Mutations in a minibinder directed at a ChrR-like cupin domain

The target was a ChrR-like cupin domain-containing protein from leotiomyceta.

Target sequence: MPLVQQEFTTRSNHPPPGAAPVWTPQYGEWYSIGPGIWELLLNGERGSDKKSVLQWYDPGATSVTDEVITHTYIEEVCFIEGGLEDVTLGQSWSTGAYAYRLPGMKHGPYKASPHGCLQFVKLMPASE

Starting binder sequence: GMTEEEREAKIKELEEEYVSLVAMLQELGIDNVDTPEYKAINREAWEVHYELLKLQGLPDQPI

Folding the sequences together gives this model.
């Protein structure tokens, strides 16, 4: 599905506290992308490398592995609430932190702060 | 191969297992994230998550 022009909408900034993970979301629902890690689709399609989303990490939620992460797509990230620790670098970032990653950039893995982490994430195909 | 009914039943089974594992992580809480118990449950939850992605035809987008 292509990106679409849209106006402001009202959305929840977090999944319901203590909610069970969701795999087949209804319109406007947060769905699971890992244990304690959630995504809300703002524009585009789930699983696409061309989308804009919110992501929420529960307090203390951790990435899939102890290994560094890479992707084949361009990734743009801005932290809105809380923060993440990059376990490899031993550094933490919080609200306002910004990253722009070209394909192949090594990063993470991550551990969410005691306050969780809410972030805006935009993915773009590498061959644009 | 697996029928559509078999695939749907397996997805439901794994979703229930995933819910249980995530509930265990939530109960242990942030003070326990570095413990072997938390890490073992977290690893199992990720394994179920990957199987669900495969069965649903969704790509792995590492986070």
């Amino acid at each position: 599905m292509p990106l679409v022009q849209q106006e402001f909408t009202t959305r929840s900034n977090h999944p319901p506290p203590g909610a069970a993970p969701v795999w087949t979301p209804q319109y406007g629902e947060w769905y699971s992308i890992g244990p304690g890690i959630w995504e809300l689709l703002l524009n585009g399609e789930r699983g696409s490398d061309k989308k804009s989303v919110l992501q929420w990490y529960d307090p203390g939620a951790t990435s899939v592995t102890d290994e560094v992460i890479t992707h084949t797509y361009i990734e743009e990230v801005c932290f809105i609430e809380g923060g993440l620790e990059d376990v490899t670098l031993g550094q933490s970032w919080s609200t306002g932190a910004y990253a722009y990653r070209l394909p192949g950039m090594k990063h993470g893995p991550y551990k969410a702060s005691p306050h969780g982490c809410l972030q805006f994430v935009k993915l773009m195909p590498a061959s644009e | 191969g697996m029928t559509e009914e078999e695939r749907e039943a397996k997805i439901k089974e794994l979703e229930e297992e995933y819910v249980s594992l995530v509930a265990m992580l939530q109960e242990l809480g942030i003070d326990n994230v570095d413990t072997p118990e938390y890490k073992a449950i977290n690893r199992e939850a990720w394994e179920v998550h990957y199987e669900l992605l495969k069965l649903q035809g969704l790509p792995d987008q590492p986070i």

All structures and effects on binding were computed rather than measured, each outcome being a judgement of a predicted interface.

1. The starting binder served as the first template, in which leucine 53 was changed to tyrosine and isoleucine 63 to aspartate. Leu53, in helix 2, had grazed target Trp23, and the terminal Ile63 had rested on target Ile33 and Ile37. Predicted binding was about level with the template, which was retained. Tyr53 packed against target Trp23 and hydrogen-bonded to Arg46 and the Ser32 backbone, while Asp63 moved to target Ile69 and His71. The new bonds may have offset the loss of nonpolar packing at the terminus.

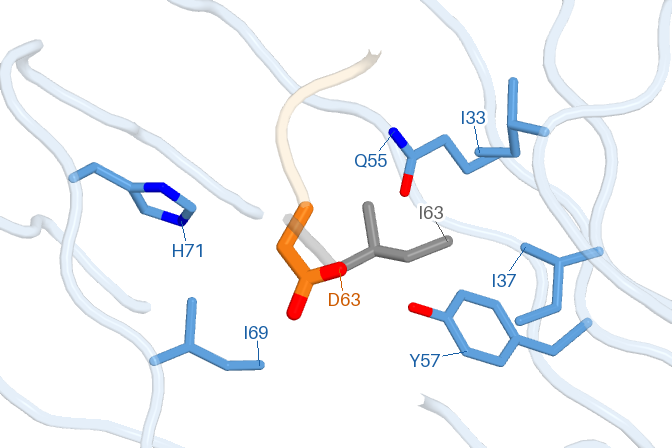
Isoleucine 63 to aspartate, with the old side chain in gray, the new in orange, and target residues including Ile33, Ile37, Ile69 and His71 in blue. Each close-up shows one of several predicted models, with close polar atoms joined by dashes; the description keeps to bonds found in a majority of the models.

2. This mutant combined isoleucine 30 to valine, in the loop between the helices, with leucine 52 to phenylalanine, in helix 2. Ile30 had touched target Gly60 and Pro114, and Leu52 target Trp23. Placed in the template, the pair left modelled binding about where it was and was not kept. Val30 added target Pro59 to its neighbours and Phe52 stayed on Trp23, suggesting that both sites accepted nonpolar side chains of different sizes.

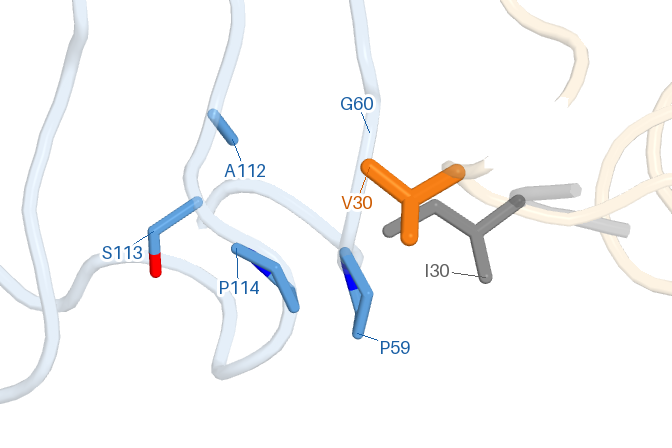
Isoleucine 30 to valine, beside target Pro59, Gly60 and Pro114.

3. Helix 1 received glutamate 15 to lysine and valine 22 to tyrosine. Glu15 had lain against target Trp23, and Val22 against target Pro35. When both were applied, predicted binding went up, and this mutant became the template. Lys15 remained on Trp23, whereas Tyr22 reached target Pro21, Gly36 and Trp38 and hydrogen-bonded to Asp58. Binder His49 also gained a hydrogen bond to target Trp23. A broad ring with a polar tip probably suited this mixed surface better than the short valine, although neither mutation was tested alone.

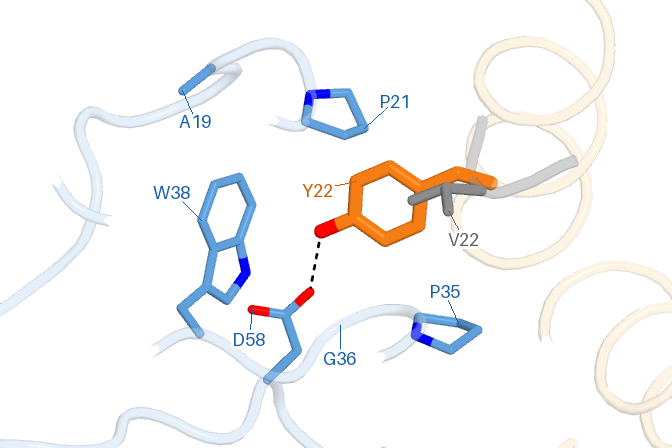
Valine 22 to tyrosine, among target Pro21, Pro35, Gly36, Trp38 and Asp58.

4. Lysine 15 to methionine was paired with valine 33 to methionine. Lys15 had contacted target Trp23, and Val33, in the connecting loop, target Gly60. Computed binding was down relative to the template, and the mutant was set aside. Met15 still lay on Trp23, and Met33 touched target Lys111 as well as Gly60. The contacts did not explain the decline.

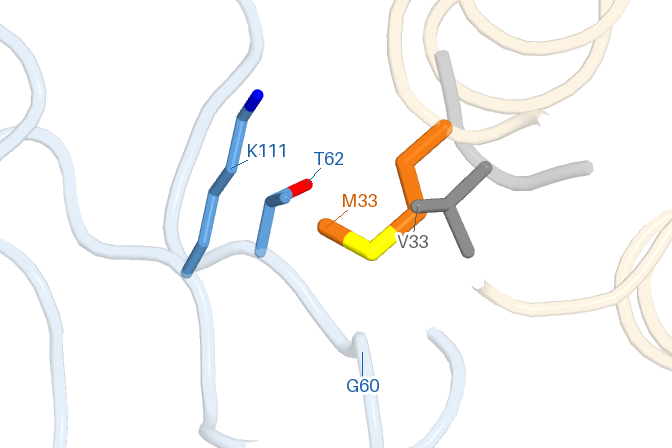
Valine 33 to methionine, near target Gly60, Thr62 and Lys111.

5. Valine 19 to alanine, in helix 1, accompanied glutamine 61 to methionine, in the C-terminal tail. Val19 had touched target Pro21, while Gln61 had hydrogen-bonded to target Lys51 and the backbone of Gly47 and Ser48. These mutations left predicted binding essentially unchanged, and the template stood. Ala19 made no lasting contact, and Met61 settled against target Gly47, Ser48 and Tyr73. Nonpolar packing may have compensated for the tail's lost hydrogen bonds.

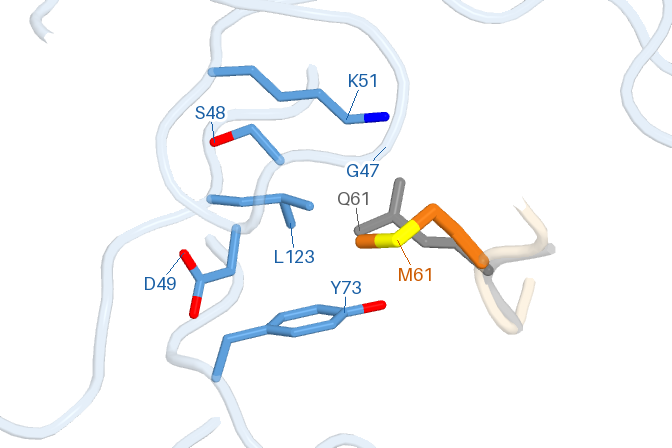
Glutamine 61 to methionine, with target Gly47, Ser48, Lys51 and Tyr73.

6. Tyrosine 22 was changed to glutamine and histidine 49 to isoleucine. Tyr22 had engaged target Pro21, Gly36, Trp38 and Asp58. His49, in helix 2, had lain along target Ser32 to Gly34, hydrogen-bonding to Trp23 and the Ile33 backbone. With both applied, predicted binding fell sharply, and neither was kept. The binder shifted on the target, leaving Gln22 without a steady partner and Ile49 only brushing target Leu89 and Lys106. Removing a ring from each helix at once probably unseated it, but the two effects could not be separated.

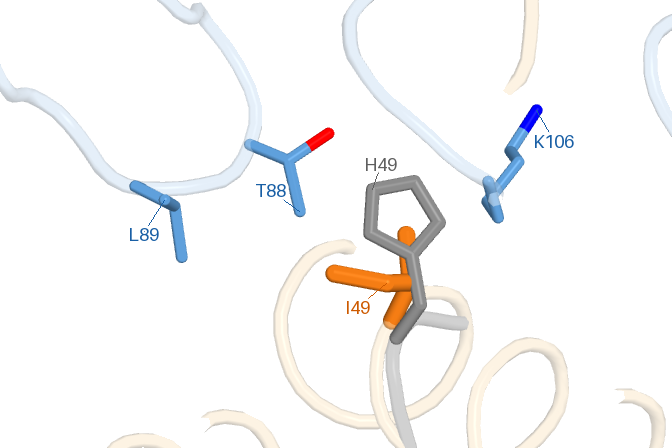
Histidine 49 to isoleucine, with the old binder laid onto the new pose near target Thr88, Leu89 and Lys106.

7. The next mutant carried tyrosine 18 to aspartate and tryptophan 46 to phenylalanine. Tyr18, in helix 1, had sat among target Pro21, Trp23 and Pro35 and bonded to the Gly34 backbone. Trp46, in helix 2, had covered target Ile33 to Pro35, Ile37, Ser63 and Val64 and hydrogen-bonded to the Thr62 backbone. Modelled binding was far below that of the template, which was retained. Asp18 scarcely reached the target, and Phe46 lost both isoleucine contacts and the hydrogen bond. A short, charged side chain was probably a poor match for the proline and tryptophan rings, though the losses at position 46 may also have contributed.

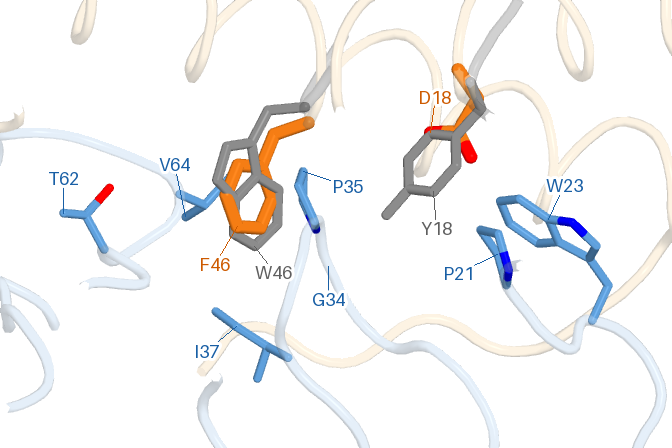
Tryptophan 46 to phenylalanine and tyrosine 18 to aspartate, with target Pro21, Trp23, Pro35, Thr62 and Val64.

8. Tyrosine 38 to tryptophan, in helix 2, was combined with leucine 58 to tyrosine, in the tail. Tyr38 had only skimmed target Gly60, and Leu58 had rested on target Trp23 and Thr24. In the template, the pair shifted predicted binding unfavorably and was dropped. Trp38 reached target Thr62 and Tyr58 turned to target Arg46, while binder Trp46 lost target Ile33 and binder His49 lost its bond to Trp23. The larger rings may have disturbed the seating of helix 2.

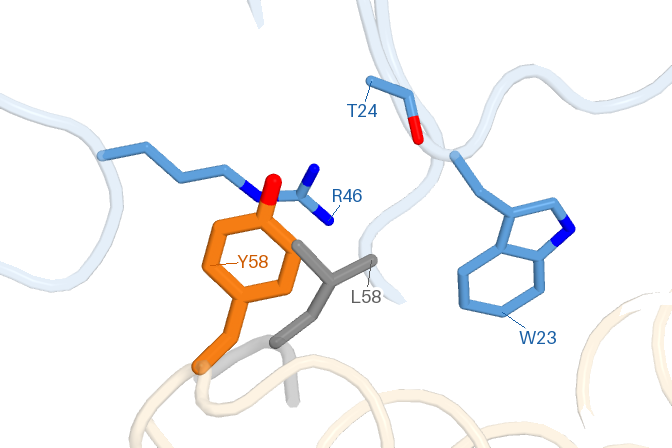
Leucine 58 to tyrosine, near target Trp23, Thr24 and Arg46.

9. Tryptophan 46 was changed to asparagine and leucine 58 to aspartate. Trp46 had bridged the target segments around Pro35 and Val64, and Leu58 had touched target Trp23 and Thr24. Once these were applied, predicted binding dropped steeply, and the template stood. The binder could not be placed reliably, so no new contacts could be described. Exchanging two hydrophobic side chains for small polar ones presumably removed too much packing surface.

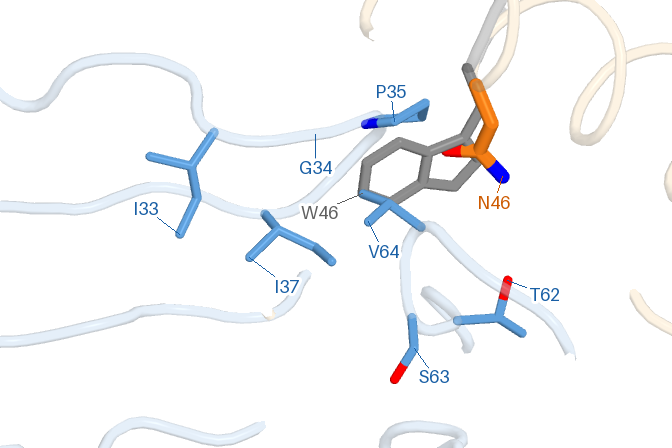
Tryptophan 46 to asparagine, with target Ile33, Pro35, Ile37, Thr62 and Val64.

10. Tryptophan 46 to tyrosine was paired with isoleucine 63 to threonine. Both original residues had touched target Ile33 and Ile37, and Trp46 had also bonded to the target's Thr62 backbone. Computed binding was roughly flat against the template, which was kept. Tyr46 lost the isoleucines but preserved that hydrogen bond and the packing against target Gly34, Pro35, Ser63 and Val64, while Thr63 still met target Ile33. An aromatic ring bearing a hydrogen-bond donor appeared sufficient at position 46.

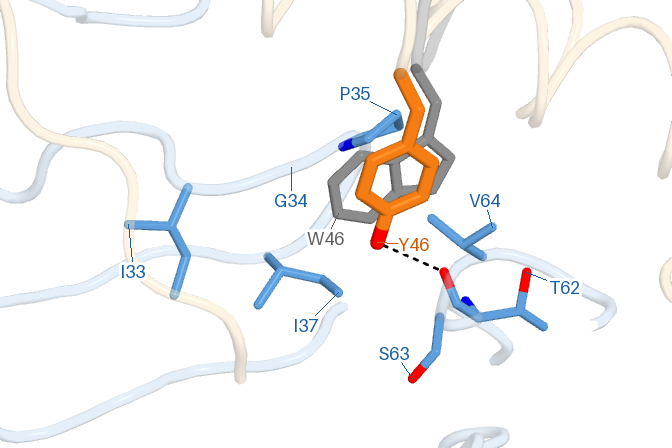
Tryptophan 46 to tyrosine, with target Gly34, Pro35, Thr62, Ser63 and Val64.

11. This mutant joined lysine 15 to leucine with histidine 49 to asparagine. Both residues had contacted target Trp23, and His49 also target Ser32 to Gly34. Introduced into the template, they left predicted binding much as it was and were not adopted. Leu15 and Asn49 each touched only Trp23, but binder Tyr18 gained a hydrogen bond to target Ser32, and binder Tyr22 reached target Pro35. Those gains may have compensated, and the histidine's hydrogen bonds seemed dispensable in this setting.

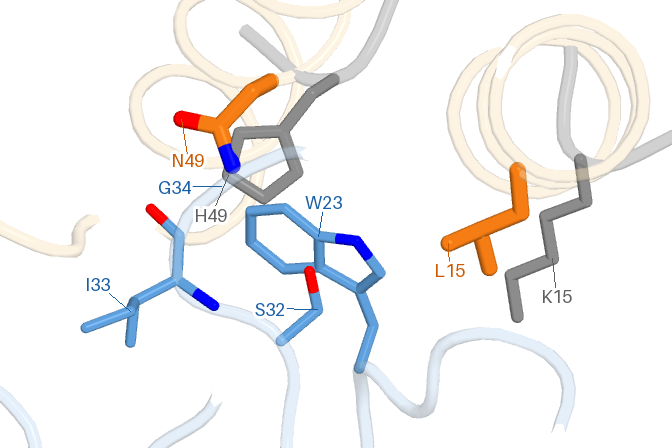
Histidine 49 to asparagine and lysine 15 to leucine, with target Trp23, Ser32, Ile33 and Gly34.

12. Valine 33 was changed to asparagine and leucine 53 to tryptophan. Val33 had lain against target Gly60, and Leu53 had lightly touched target Trp23 and Arg46. When the pair was applied, modelled binding went down, so the template remained. Asn33 hydrogen-bonded to the Gly60 backbone and Trp53 met target Trp23 and Ile33, but binder His49 and Leu58 lost target Ser32 and Thr24, respectively. The bulky indole may have crowded its neighbours, although a cost from Asn33 could not be excluded.

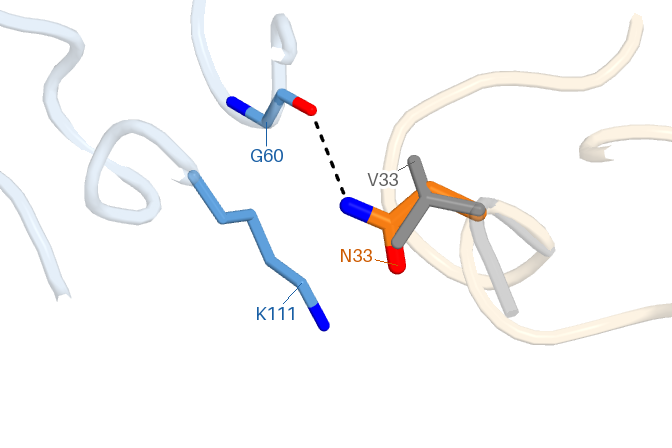
Valine 33 to asparagine, near target Gly60 and Lys111.

13. The tail received proline 59 to tryptophan and glutamine 61 to glycine. Pro59 had rested on target Arg46 and Gly47, and Gln61 had bonded to target Gly47, Ser48 and Lys51. Predicted binding was comparable to the template's, and the mutant was not pursued. Trp59 kept Gly47, and Gly61 merely grazed target Tyr73. Binder Asp60 formed a salt bridge with target Arg46, perhaps replacing the lost bonds, though it also approached the like charge of target Glu39.

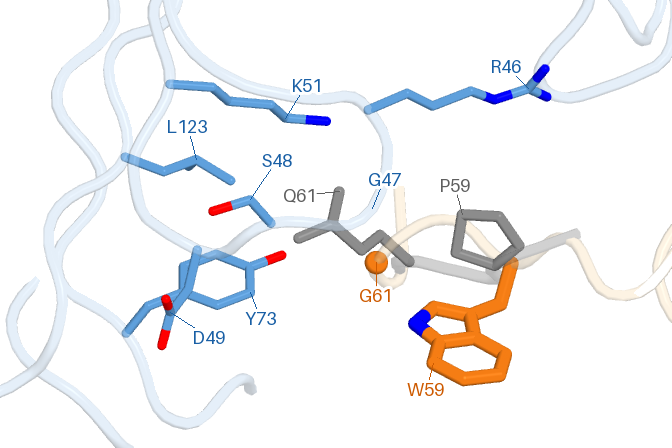
Glutamine 61 to glycine and proline 59 to tryptophan, with target Arg46, Gly47, Ser48, Lys51 and Tyr73.

14. Valine 33 to tryptophan was combined with tyrosine 50 to histidine. Val33 had touched target Gly60, and Tyr50, in helix 2, target Val64. Placed in the template, they made little difference to computed binding and were not kept. Trp33 lay against target Val87 and Lys111, binder Asp34 lost its salt bridge to that lysine, and His50 had no persistent contact. New packing, including binder Arg43 against target Thr65, may have balanced the losses.

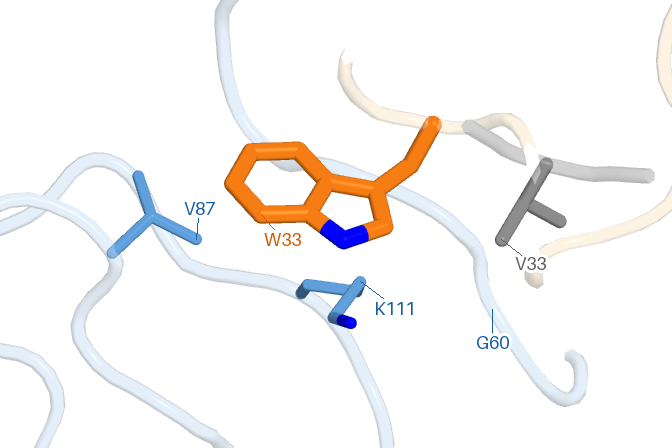
Valine 33 to tryptophan, near target Gly60, Val87 and Lys111.

15. Glutamine 56 was changed to methionine and glutamine 61 to tyrosine. Gln56, late in helix 2, had brushed target Trp23 and Thr24, while Gln61 had bonded to target Gly47, Ser48 and Lys51. With both applied, predicted binding stayed about flat, and the template was unchanged. Met56 packed against Trp23, and Tyr61 against target Tyr73 and Leu123. The tail again appeared to trade polar contacts for nonpolar ones at little cost.

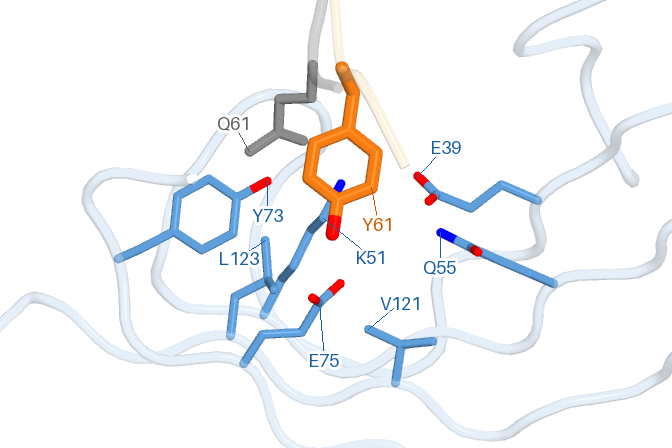
Glutamine 61 to tyrosine, with target Lys51, Tyr73 and Leu123.

16. Tyrosine 18 to phenylalanine was paired with leucine 52 to isoleucine. Tyr18 had contacted target Pro21, Trp23 and Pro35 and hydrogen-bonded to the Gly34 backbone, and Leu52 had touched target Trp23. Predicted binding was up relative to the template, and this mutant replaced it. Phe18 kept the same packing partners without the hydrogen bond, and Ile52 stayed on Trp23. This nonpolar patch may have preferred a ring with no hydroxyl to strip of water, but a better fit by Ile52 was also possible.

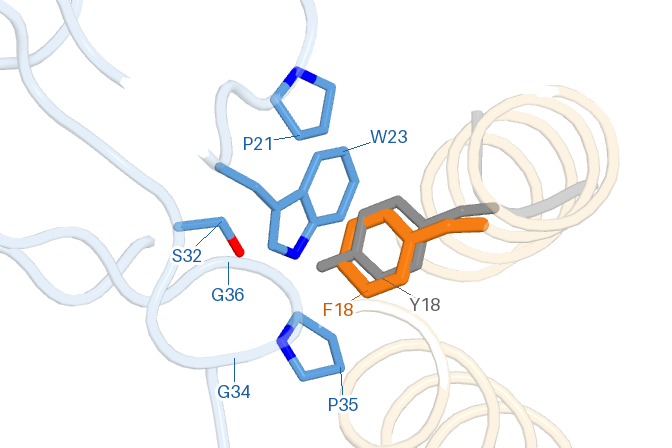
Tyrosine 18 to phenylalanine, among target Pro21, Trp23, Gly34 and Pro35.

17. Lysine 15 to glutamine accompanied glutamine 56 to methionine. Lys15 had lain on target Trp23, and Gln56 had made only glancing contact with target Trp23 and Thr24. In the new template, the pair left modelled binding about where it was and was not carried forward. Gln15 and Met56 both packed against Trp23, while binder Leu58 lost target Thr24. Further contact with an already well-covered tryptophan seemed to add little.

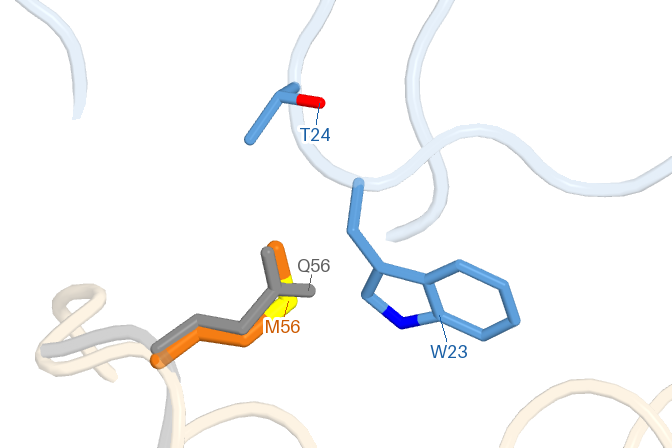
Glutamine 56 to methionine, beside target Trp23 and Thr24.

18. Aspartate 34 was changed to glutamate, in the connecting loop, and proline 62 to asparagine, in the tail. Asp34 had formed a salt bridge with target Lys111, and Pro62 had touched target His71. When these were applied, predicted binding held roughly steady, and the template was retained. Glu34 preserved the salt bridge, and Asn62 hydrogen-bonded to target Lys51 and met Tyr73 and Leu123. Binder Gln61 lost its own bonds to target Lys51 and Ser48, so the tail had probably just redistributed its contacts.

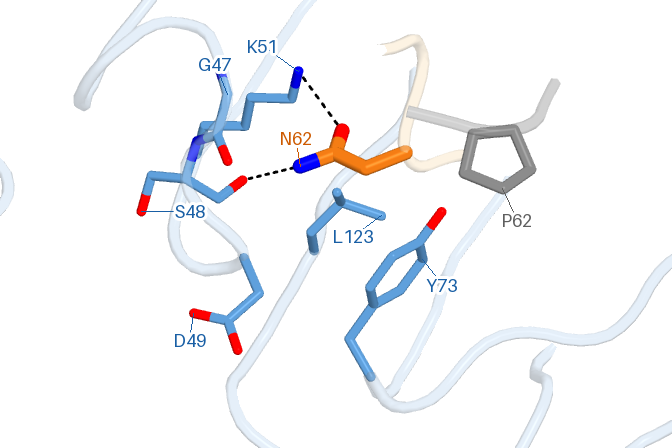
Proline 62 to asparagine, with the old binder laid onto the new pose near target Lys51, Tyr73 and Leu123.

The best design overall was mutant 16, which carried glutamate 15 to lysine, tyrosine 18 to phenylalanine, valine 22 to tyrosine and leucine 52 to isoleucine. Its interface was modelled with confidence, and its predicted binding was far better than that of the starting binder.

Final binder sequence: GMTEEEREAKIKELKEEFVSLYAMLQELGIDNVDTPEYKAINREAWEVHYEILKLQGLPDQPI

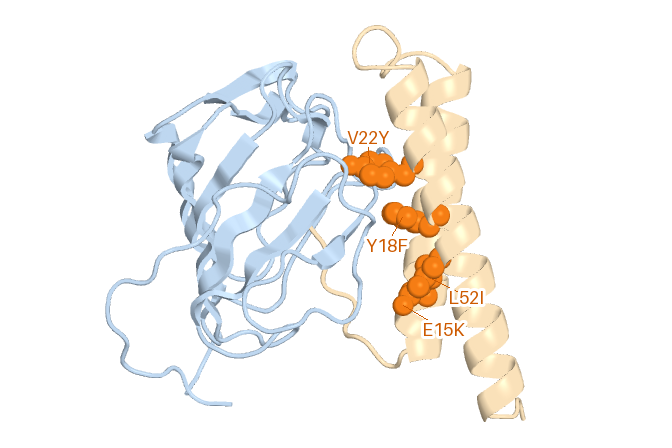
The whole final complex, with the target in pale blue, the binder in pale orange, and side chains that differ from the start as orange spheres.

Taken together, the predictions favored aromatic side chains on the target surface around Pro21, Trp23 and Pro35. At binder position 18 they favored a nonpolar ring, and at 22 a tyrosine reaching target Trp38 and Asp58, although each gain came with a second mutation. Binder position 46 suited tryptophan or tyrosine, either of which could pack between target Pro35 and Val64 while bonding to the Thr62 backbone. Around target Trp23, the models accepted histidine or asparagine at binder position 49, several hydrophobic residues at 52, and varied side chains at 15. Tail positions 59 and 61 to 63 tolerated very different chemistry without predicted gain.

The predictions most strongly disfavored mutants that replaced the ring at binder position 18, 22 or 46 with a smaller polar or charged side chain, each tested alongside another change. They also disfavored the pairs containing methionine or asparagine at 33, and larger rings at 38 and 58 together. Extra peripheral contacts brought no predicted benefit, so the favored design kept its central rings in place and refined the packing close to them.